Client: A lone arginine sits in a loop of the site I'm interested in, on a TIGR04076 family protein from the Asgard group.

The target sequence, possibly one domain of the protein, is: MARSKVKITVLKRVTPEYIFDGNVPTAPNGEKYTVCTAFKEGDEYMVEKNMRCPEGFCNYAWKDIFSDVRVLALGGDHEPWVEKPKMISCCTDGIRPVSFTLLRIDN

The starting binder, a nanobody of 116 residues, is: QVQLVESGGGLVRTGGSLRLSCAASGSIIDINQMKWYRQAPGLQREWIATIGRRGTAKYASSVEGRFTGSRENEETVYLYLNNLEPEDTAVYYCEVYDEWGRFNYWGQGTQVTVSS

Backbone model:
């Protein structure tokens, strides 16, 4: 079966203020955590047919979303819970997580 | 233990140019991207450029065509500021995100002042 490309779109950067009800933990540098700075909301990345991490994409998030990327790229879907050809995924940073929309691109 | 040092700021006339540098030192684990931001007095910090591992760069629309980023090596990037305008006056910061530590590091900034 042919592999498809997958577009990653940064959906939402979740604030530590939301997660901790305002009681934001302190990072090792002595400052309170802020939203993830690896991503900006709306940024797009293309996963080519070789399914390698796109340039500039965070490797920590990549290891978390790769199984979803692989499912989409090989023609799988997450129906009926999410309309094809889309999946919703996220990184596992529990302090300031980032969610992504993954979209299979047919060509 | 990661330290970022920006340098190259200064006072220049409108239309002038500067080269900023950001050098990383310490226990850096494989820098993927180095980013430039600026903060003018009374304003929020604004992203202006991202320079990737292979030297590819993306720019904010406000600076595209005037600013050019390049990567010297894994630990050092430059930002060439050309055709400067008074609105470019700001403290310029670089940032590195440690992907596995899930921490971002910032430099202390370098001041750029553009006079008429």
């Amino acid at each position: 079966m042919a592999r498809s490309k997958v577009k990653i779109t940064v959906l939402k950067r979740v604030t530590p203020e939301y997660i901790f009800d305002g009681n934001v933990p302190t990072a090792p540098n002595g400052e309170k955590y802020t939203v993830c700075t690896a991503f900006k909301e709306g940024d797009e990345y293309m996963v080519e047919k070789n399914m390698r991490c796109p340039e500039g994409f965070c490797n920590y998030a990549w290891k978390d979303i790769f199984s979803d990327v692989r499912v989409l790229a090989l023609g799988g879907d997450h129906e009926p819970w999410v309309e094809k050809p889309k999946m919703i995924s996220c990184c596992t940073d529990g302090i300031r997580p980032v969610s992504f929309t993954l979209l299979r691109i047919d060509n | 233990q990661v330290q970022l040092v920006e340098s190259g700021g200064g006072l220049v006339r409108t239309g002038g140019s500067l080269r900023l540098s950001c050098a990383a030192s310490g226990s850096i684990i494989d820098i993927n991207q180095m980013k430039w931001y600026r903060q003018a007095p009374g304003l929020q910090r604004e992203w202006i450029a991202t320079i990737g591992r292979r030297g590819t760069a993306k720019y904010a629309s406000s600076v595209e065509g005037r600013f050019t980023g390049s990567r010297e090596n894994e630990e050092t990037v430059y930002l060439y500021l050309n055709n400067l305008e008074p609105e470019d006056t700001a403290v310029y910061y670089c940032e590195v995100y440690d992907e596995w530590g899930r921490f971002n590091y910032w430099g202390q900034g370098t001041q750029v002042t553009v006079s008429s």

How does the nanobody meet that arginine and the rest of the site?

Consultant: Every structure and every verdict on binding here comes from computation, with no experimental measurement behind it. Numbering is sequential along each chain and follows no antibody scheme.

The arginine is target Arg96, which hydrogen bonds to Asn104 and the backbone of Arg102 in the binder's CDR3 loop. Also in CDR3, Glu99 and Trp100 meet a target helix carrying Asn59, Tyr60 and Lys63. CDR1 hydrogen bonds to the backbone of target loops, and CDR2 reaches target Glu55. Each variant is compared with the parent sequence, meaning the best design so far.

Client: What happens with leucine in place of Gly52, leucine in place of Gly101 and aspartate in place of Asn104 in the binder?

Consultant: The combination is predicted to be beneficial, and it becomes the parent sequence. Asn104 hydrogen bonds to target Arg96 and rests against Thr37, whereas Asp104 forms a salt bridge with the arginine and a hydrogen bond to the threonine. In CDR2, Gly52 only grazes target Glu55, while Leu52 lies against both Glu55 and Gly56. Position 101 makes no lasting contact either way, and binder Thr56 loses its hydrogen bond to Glu55. Both the charge pairing and the added packing could help, but neither is isolated.

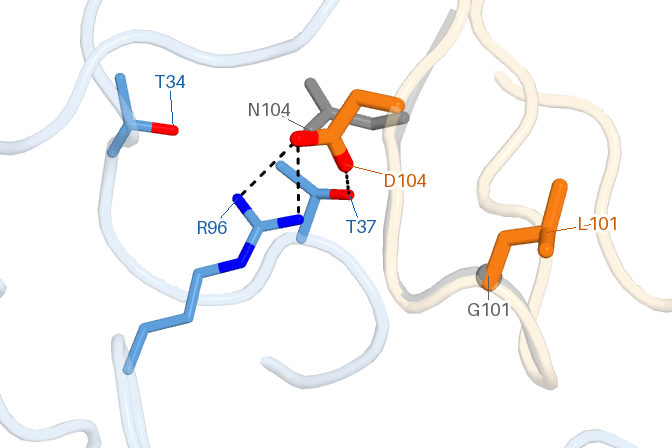
Aspartate in place of Asn104 and leucine in place of Gly101, with old side chains gray, new ones orange, and target Thr34, Thr37 and Arg96 blue. Here and below, any dashes link polar atoms that lie close in one sampled model; the text goes by what most predictions agree on, which may be fewer bonds.

Client: What about valine in place of Tyr97, with tyrosine in place of Asp104?

Consultant: That pair is predicted to be harmful. Tyr97 sits against target Ala38, but the shorter valine only brushes Thr37. Tyr104 still touches target Thr37 and Arg96 and hydrogen bonds to the Thr37 backbone, yet it has no charge for a salt bridge. That loss is a plausible cause, though the valine may contribute.

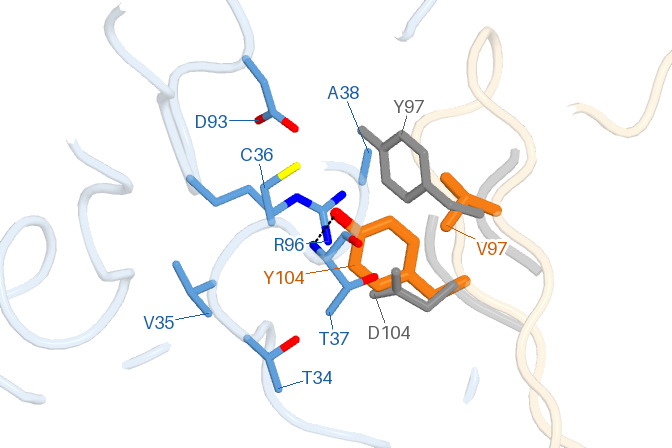
Tyrosine in place of Asp104 and valine in place of Tyr97, with target Thr37, Ala38 and Arg96.

Client: And serine in place of Thr56, with asparagine in place of Tyr97?

Consultant: This variant is predicted to be neutral, so the parent sequence stays. Threonine and serine at position 56 both scarcely reach target Glu55. Asn97 trades the ring's packing against target Ala38 for glancing contacts with Thr37, Ala38 and Arg96, which suggests the ring is dispensable.

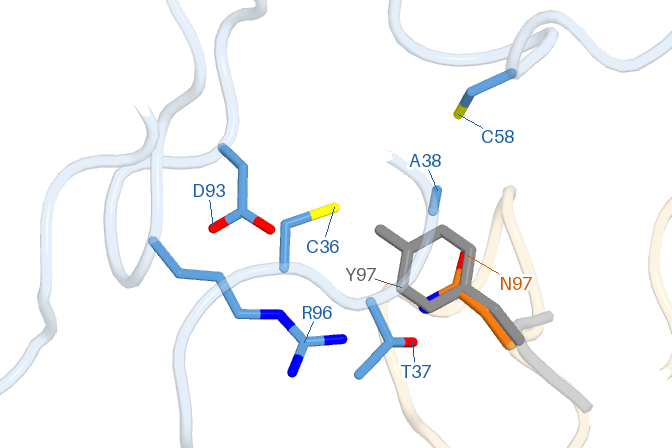
Asparagine in place of Tyr97, with target Thr37, Ala38 and Arg96.

Client: How does phenylalanine in place of Arg102 fare?

Consultant: It is predicted to be deleterious. Both residues lie against target Tyr60 and Asp93 and hydrogen bond to Arg96 through their own backbone, so the contacts alone don't explain it. My inference is that a positive side chain suits the acidic Asp93 better than a nonpolar ring does.

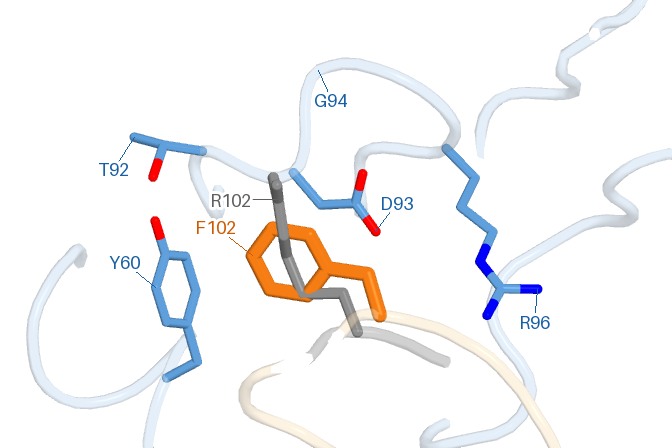
Phenylalanine in place of Arg102, with target Tyr60, Asp93 and Arg96.

Client: What does asparagine in place of Tyr97 do by itself?

Consultant: Alone, it is predicted to be harmless, with no gain to carry forward. Packing against target Ala38 again gives way to faint contacts, while binder Asp104 settles against target Thr37. The tyrosine seems to add little overall.

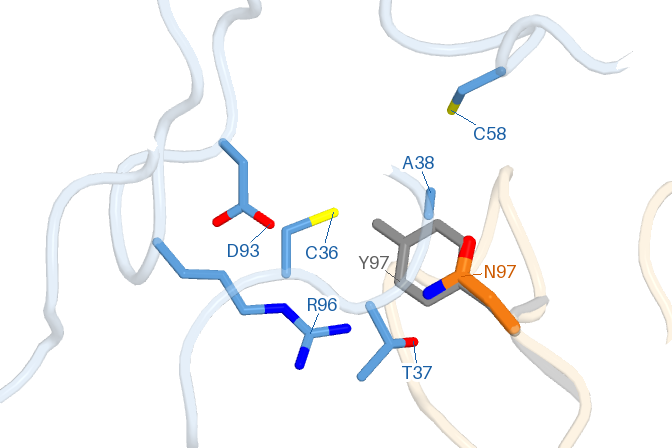
Asparagine in place of Tyr97, with target Cys36, Thr37, Ala38 and Arg96.

Client: And a larger ring, tryptophan in place of Tyr97?

Consultant: The mutation is predicted to be neutral. Tryptophan reaches target Cys36 and Arg96 as well as Ala38, but two hydrogen bonds disappear: binder Gln33 to the Ala38 backbone, and binder Asp104 to target Thr37. The gains and losses may cancel.

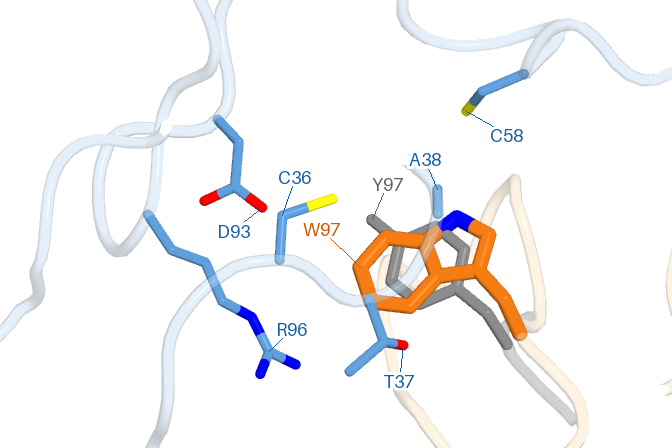
Tryptophan in place of Tyr97, with target Cys36, Ala38 and Arg96.

Client: Suppose a variant has glutamate in place of Asp30, phenylalanine in place of Arg102 and tryptophan in place of Phe103.

Consultant: Together they are predicted to be very harmful. Position 30 loses its faint contact with target Asn59. Phe103 spans target Ala27, Pro28 and Asn29, whereas tryptophan meets only Pro28. Phe102 keeps the arginine's contacts but is already unfavorable alone, and the larger drop suggests that one or both of the other mutations add to the cost.

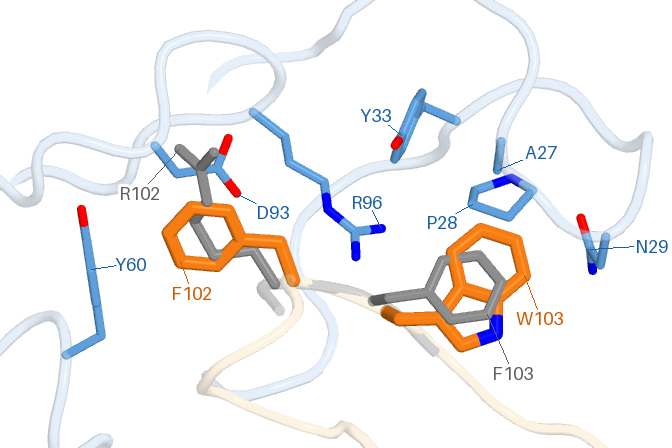
Phenylalanine in place of Arg102 and tryptophan in place of Phe103, with target Ala27, Pro28, Asn29, Tyr60 and Asp93.

Client: In CDR1, what about histidine in place of Asn32?

Consultant: Histidine there is predicted to be deleterious. Asn32 rests on target Gly56 and hydrogen bonds to the backbone of Phe57. Histidine stays on Gly56 but bonds to that residue's backbone instead, and binder Gln33 loses its bond to the backbone of target Ala38. The small amide probably fits the geometry of this loop better.

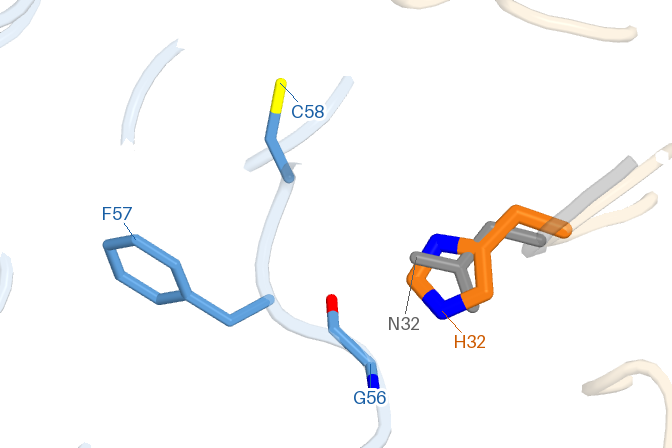
Histidine in place of Asn32, with target Gly56, Phe57 and Cys58.

Client: What comes of tyrosine in place of Leu52 and phenylalanine in place of Trp100?

Consultant: This variant is predicted to be harmful. Tyr52 covers target Glu55 and Gly56 just as leucine does. Trp100, however, lies across Asn59, Tyr60 and Lys63 of the target helix, and the smaller phenylalanine holds no stable contact at all. That makes position 100 the likelier cause.

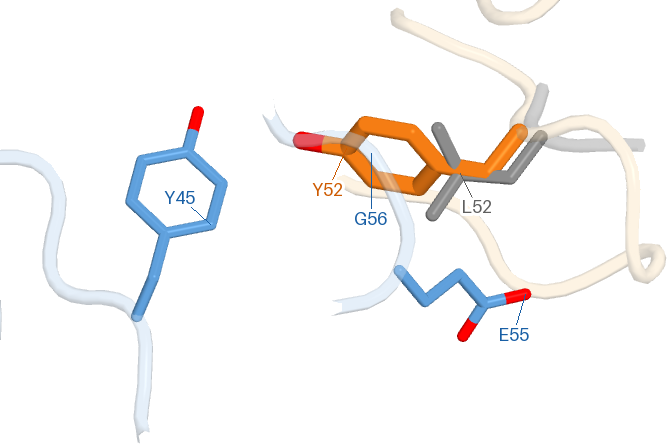
Tyrosine in place of Leu52, with target Tyr45, Glu55 and Gly56.

Client: And asparagine in place of Lys35?

Consultant: It is predicted to be harmless, and the parent sequence is unchanged. Lysine hydrogen bonds to the backbone of target Thr37, which the shorter asparagine hardly reaches. Binder Gln33 also loses a bond to the backbone of target Gly56, but a new salt bridge between binder Lys58 and target Asp43 may compensate.

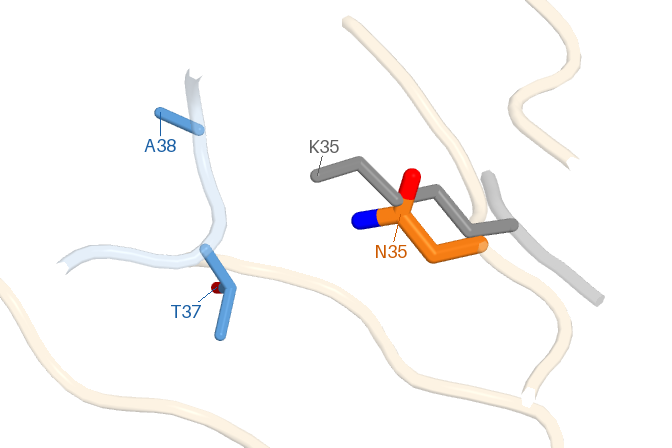
Asparagine in place of Lys35, with target Thr37 and Ala38.

Client: How about arginine in place of Glu99, with tryptophan in place of Arg102?

Consultant: The pair is predicted to be strongly deleterious. In the parent sequence, Glu99 rests on target Cys58 and hydrogen bonds to both the backbone and side chain of Asn59, while Arg102 lies against target Tyr60 and Asp93. The variant cannot be placed reliably on the target, so its contacts are unknown. An arginine side chain donates hydrogen bonds where glutamate accepts them, which could disrupt the pairing with Asn59.

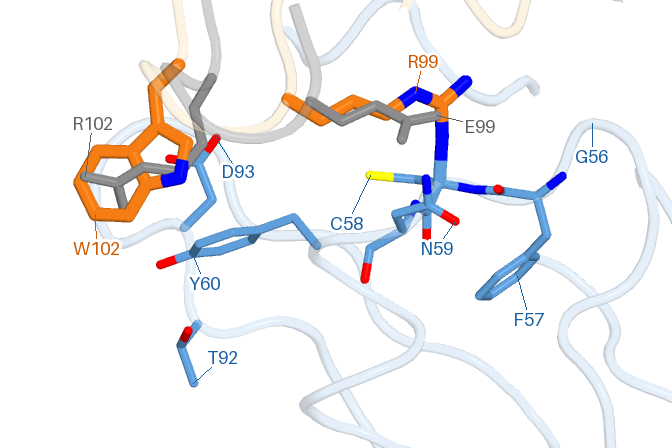
Arginine in place of Glu99 and tryptophan in place of Arg102, with target Cys58, Asn59, Tyr60 and Asp93.

Client: What if there is phenylalanine in place of both Leu52 and Arg102?

Consultant: That is predicted to be severely harmful. No trustworthy binding arrangement emerges, so I can't say what replaces Leu52's contacts with target Glu55 and Gly56, or Arg102's with target Tyr60 and Asp93. Phe102 alone costs less, implying that Phe52 adds damage in this combination.

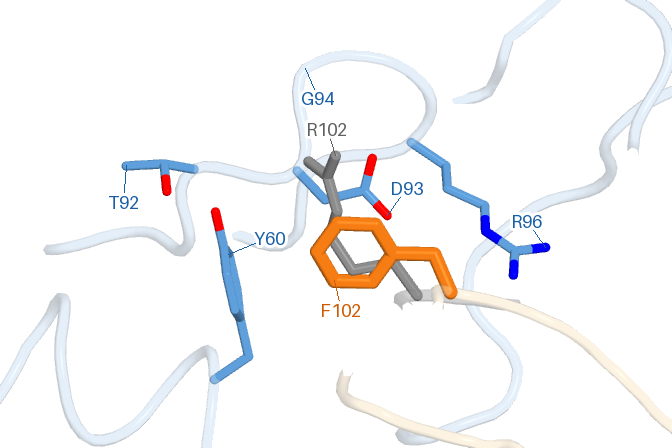
Phenylalanine in place of Arg102, with target Tyr60, Thr92, Asp93 and Arg96.

Client: And aspartate in place of Asn32, with phenylalanine in place of Trp100?

Consultant: These mutations are predicted to be deleterious together. Asp32 loses the hydrogen bond to the backbone of target Phe57 and only skims Gly56, perhaps because it lacks the amide's donor group. Phe100 again fails to hold the target helix, and binder Gln33, Arg54 and Asp104 each lose a contact too. Either mutation could be responsible.

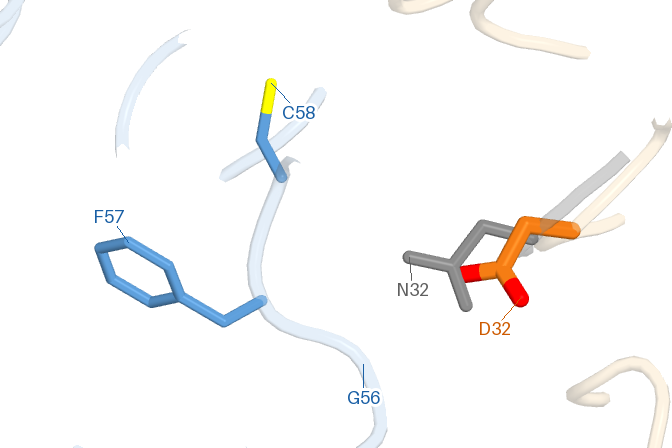
Aspartate in place of Asn32, with target Gly56, Phe57 and Cys58.

Client: Consider arginine in place of Leu52, tryptophan in place of Glu95 and phenylalanine in place of Glu99.

Consultant: The trio is predicted to be highly deleterious, and its position on the target is uncertain. In the parent sequence, Glu95 hydrogen bonds to target Thr37, Glu99 does so to target Asn59, and Leu52 covers target Glu55 and Gly56. Bulky rings probably cannot replace those carboxylate bonds, but the three effects can't be separated.

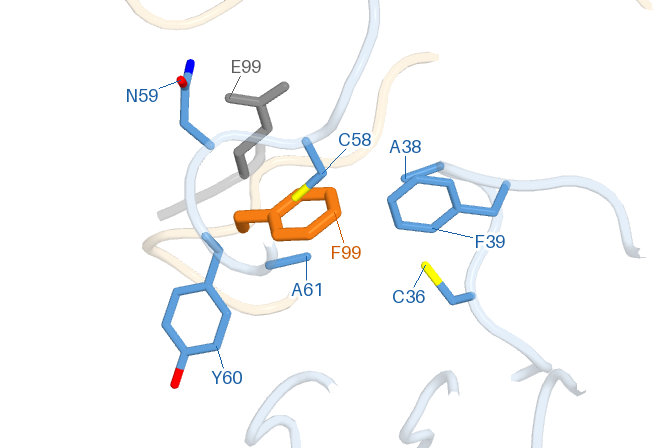
Phenylalanine in place of Glu99, with the variant laid onto the earlier design's pose and target Cys58, Asn59 and Tyr60 shown.

Client: What about glutamine in place of Asp30, with tyrosine in place of Arg102?

Consultant: This one is predicted to be very harmful, leaving no dependable model of the complex. Asp30 only brushes target Asn59, whereas Arg102 lies against target Tyr60 and Asp93. I suspect position 102, since every variant with an aromatic residue there falls behind, though Gln30 may share the blame.

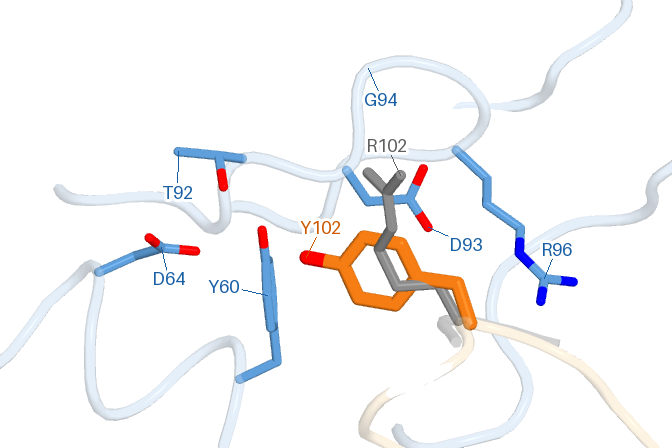
Tyrosine in place of Arg102, with target Tyr60, Asp64, Asp93 and Arg96.

Client: And phenylalanine in place of Tyr97, with serine in place of Phe103?

Consultant: The pair is predicted to be helpful, and both mutations join the parent sequence. Phe97 keeps the contact with target Ala38 and adds Cys36. Ser103 gives up the packing against target Ala27, Pro28 and Asn29, and binder Glu99 stops packing against target Asn59 while keeping its hydrogen bonds. The contacts don't clearly explain the gain, but the ring at position 103 appears unnecessary.

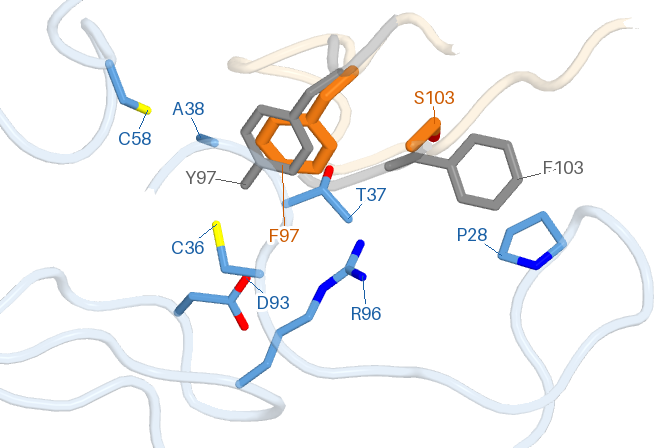
Phenylalanine in place of Tyr97 and serine in place of Phe103, with target Pro28, Cys36 and Ala38.

Client: What follows from leucine in place of Asn32, methionine in place of Leu52 and arginine in place of Glu99?

Consultant: They are predicted to be strongly harmful as a set, and the modelled placement is too uncertain to read. Leucine's side chain cannot reproduce Asn32's bond to the backbone of target Phe57, and arginine reverses the charge facing target Asn59. Either seems a likelier cause than methionine, which resembles the leucine lying on target Glu55 and Gly56.

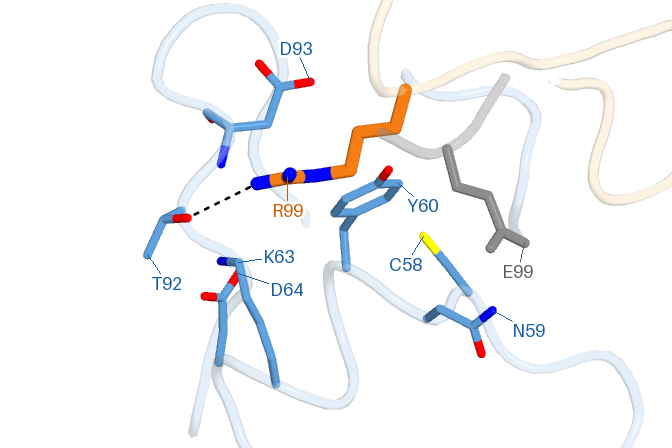
Arginine in place of Glu99, with target Cys58, Asn59, Tyr60 and Lys63.

Client: How does leucine in place of Phe97 fare?

Consultant: It is predicted to be beneficial and is carried into the parent sequence. Phenylalanine presses on target Cys36 and Ala38, while leucine only lightly touches those two, Thr37 and Arg96. Binder Gln33 now packs against Ala38, and binder Glu95 against Thr37. On the other hand, binder Asp104 loses its bond to Thr37, and binder Arg102 comes near the like charge of Arg96. Leucine's shape may let its neighbors settle closer, but small size alone is no explanation, given the neutral result for asparagine.

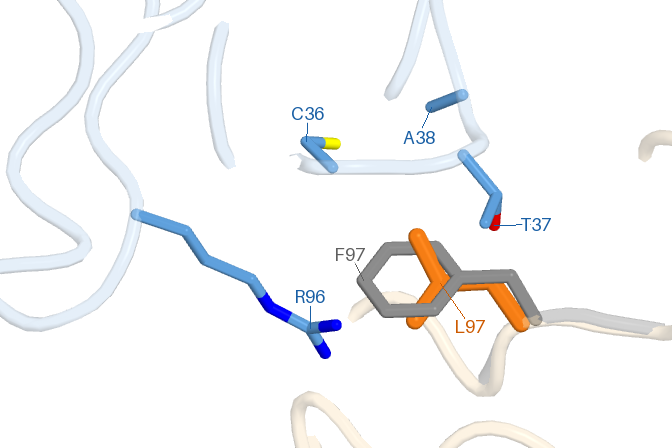
Leucine in place of Phe97, with target Cys36, Thr37, Ala38 and Arg96.

Client: And serine in place of Asp30, with asparagine in place of Arg54?

Consultant: That variant is predicted to be deleterious. Ser30 loses the slight contact with target Asn59. Asn54 still touches target Glu55 and adds a hydrogen bond through its own backbone, but binder Leu52 no longer packs there. A new salt bridge between binder Arg45 and target Glu31 apparently falls short of compensating. Removing a positive charge beside Glu55 may be the cost, though that mutation isn't isolated.

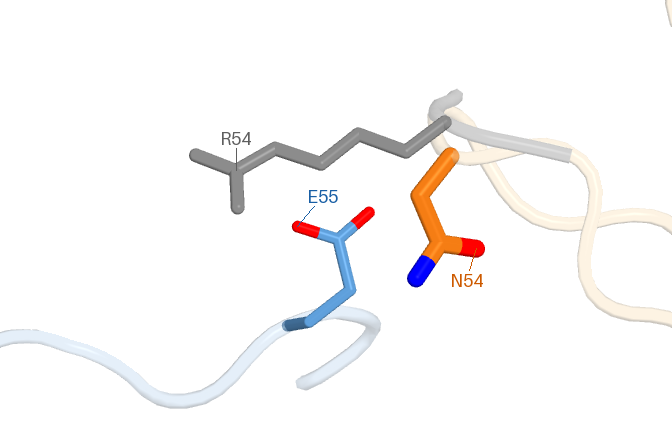
Asparagine in place of Arg54, with target Glu55.

Client: Which design comes out best overall?

Consultant: The one with leucine in place of Gly52, Tyr97 and Gly101, serine in place of Phe103 and aspartate in place of Asn104. It is predicted to be far better than the starting nanobody, and its interface is modelled with confidence.

Its sequence is: QVQLVESGGGLVRTGGSLRLSCAASGSIIDINQMKWYRQAPGLQREWIATILRRGTAKYASSVEGRFTGSRENEETVYLYLNNLEPEDTAVYYCEVLDEWLRSDYWGQGTQVTVSS

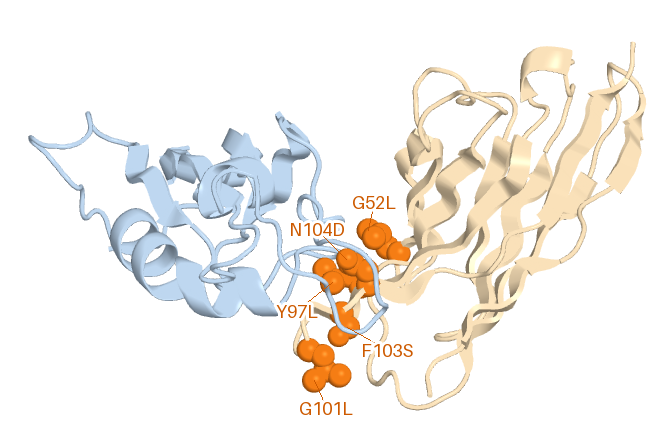
The whole final complex, with the target pale blue, the binder pale orange and the side chains that differ from the start as orange spheres.

Client: So what does this target want from a binder?

Consultant: The predictions favor a CDR3 with complementary charges: aspartate at 104 for target Arg96, and arginine at 102, which lies on target Tyr60 and forms a salt bridge with Asp93 in the final model. At the target helix, they favor glutamate at binder position 99 for hydrogen bonds to Asn59, and tryptophan at 100 for broad packing.

For the target loops, they favor binder Asn32 bonding to the backbone of target Phe57, with binder Leu52 and Arg54 against target Glu55. Binder Gln33 and Glu95 add hydrogen bonds to target Ala38 and Thr37, respectively. Binder position 97 tolerates varied side chains and does best with leucine, 35 accepts asparagine, and 103 needs no ring.

The predictions disfavor aromatic residues at binder position 102 and histidine at 32. They also argue against replacing the acids at 95, 99 and 104 or shrinking Trp100, although that evidence comes only from variants with several mutations.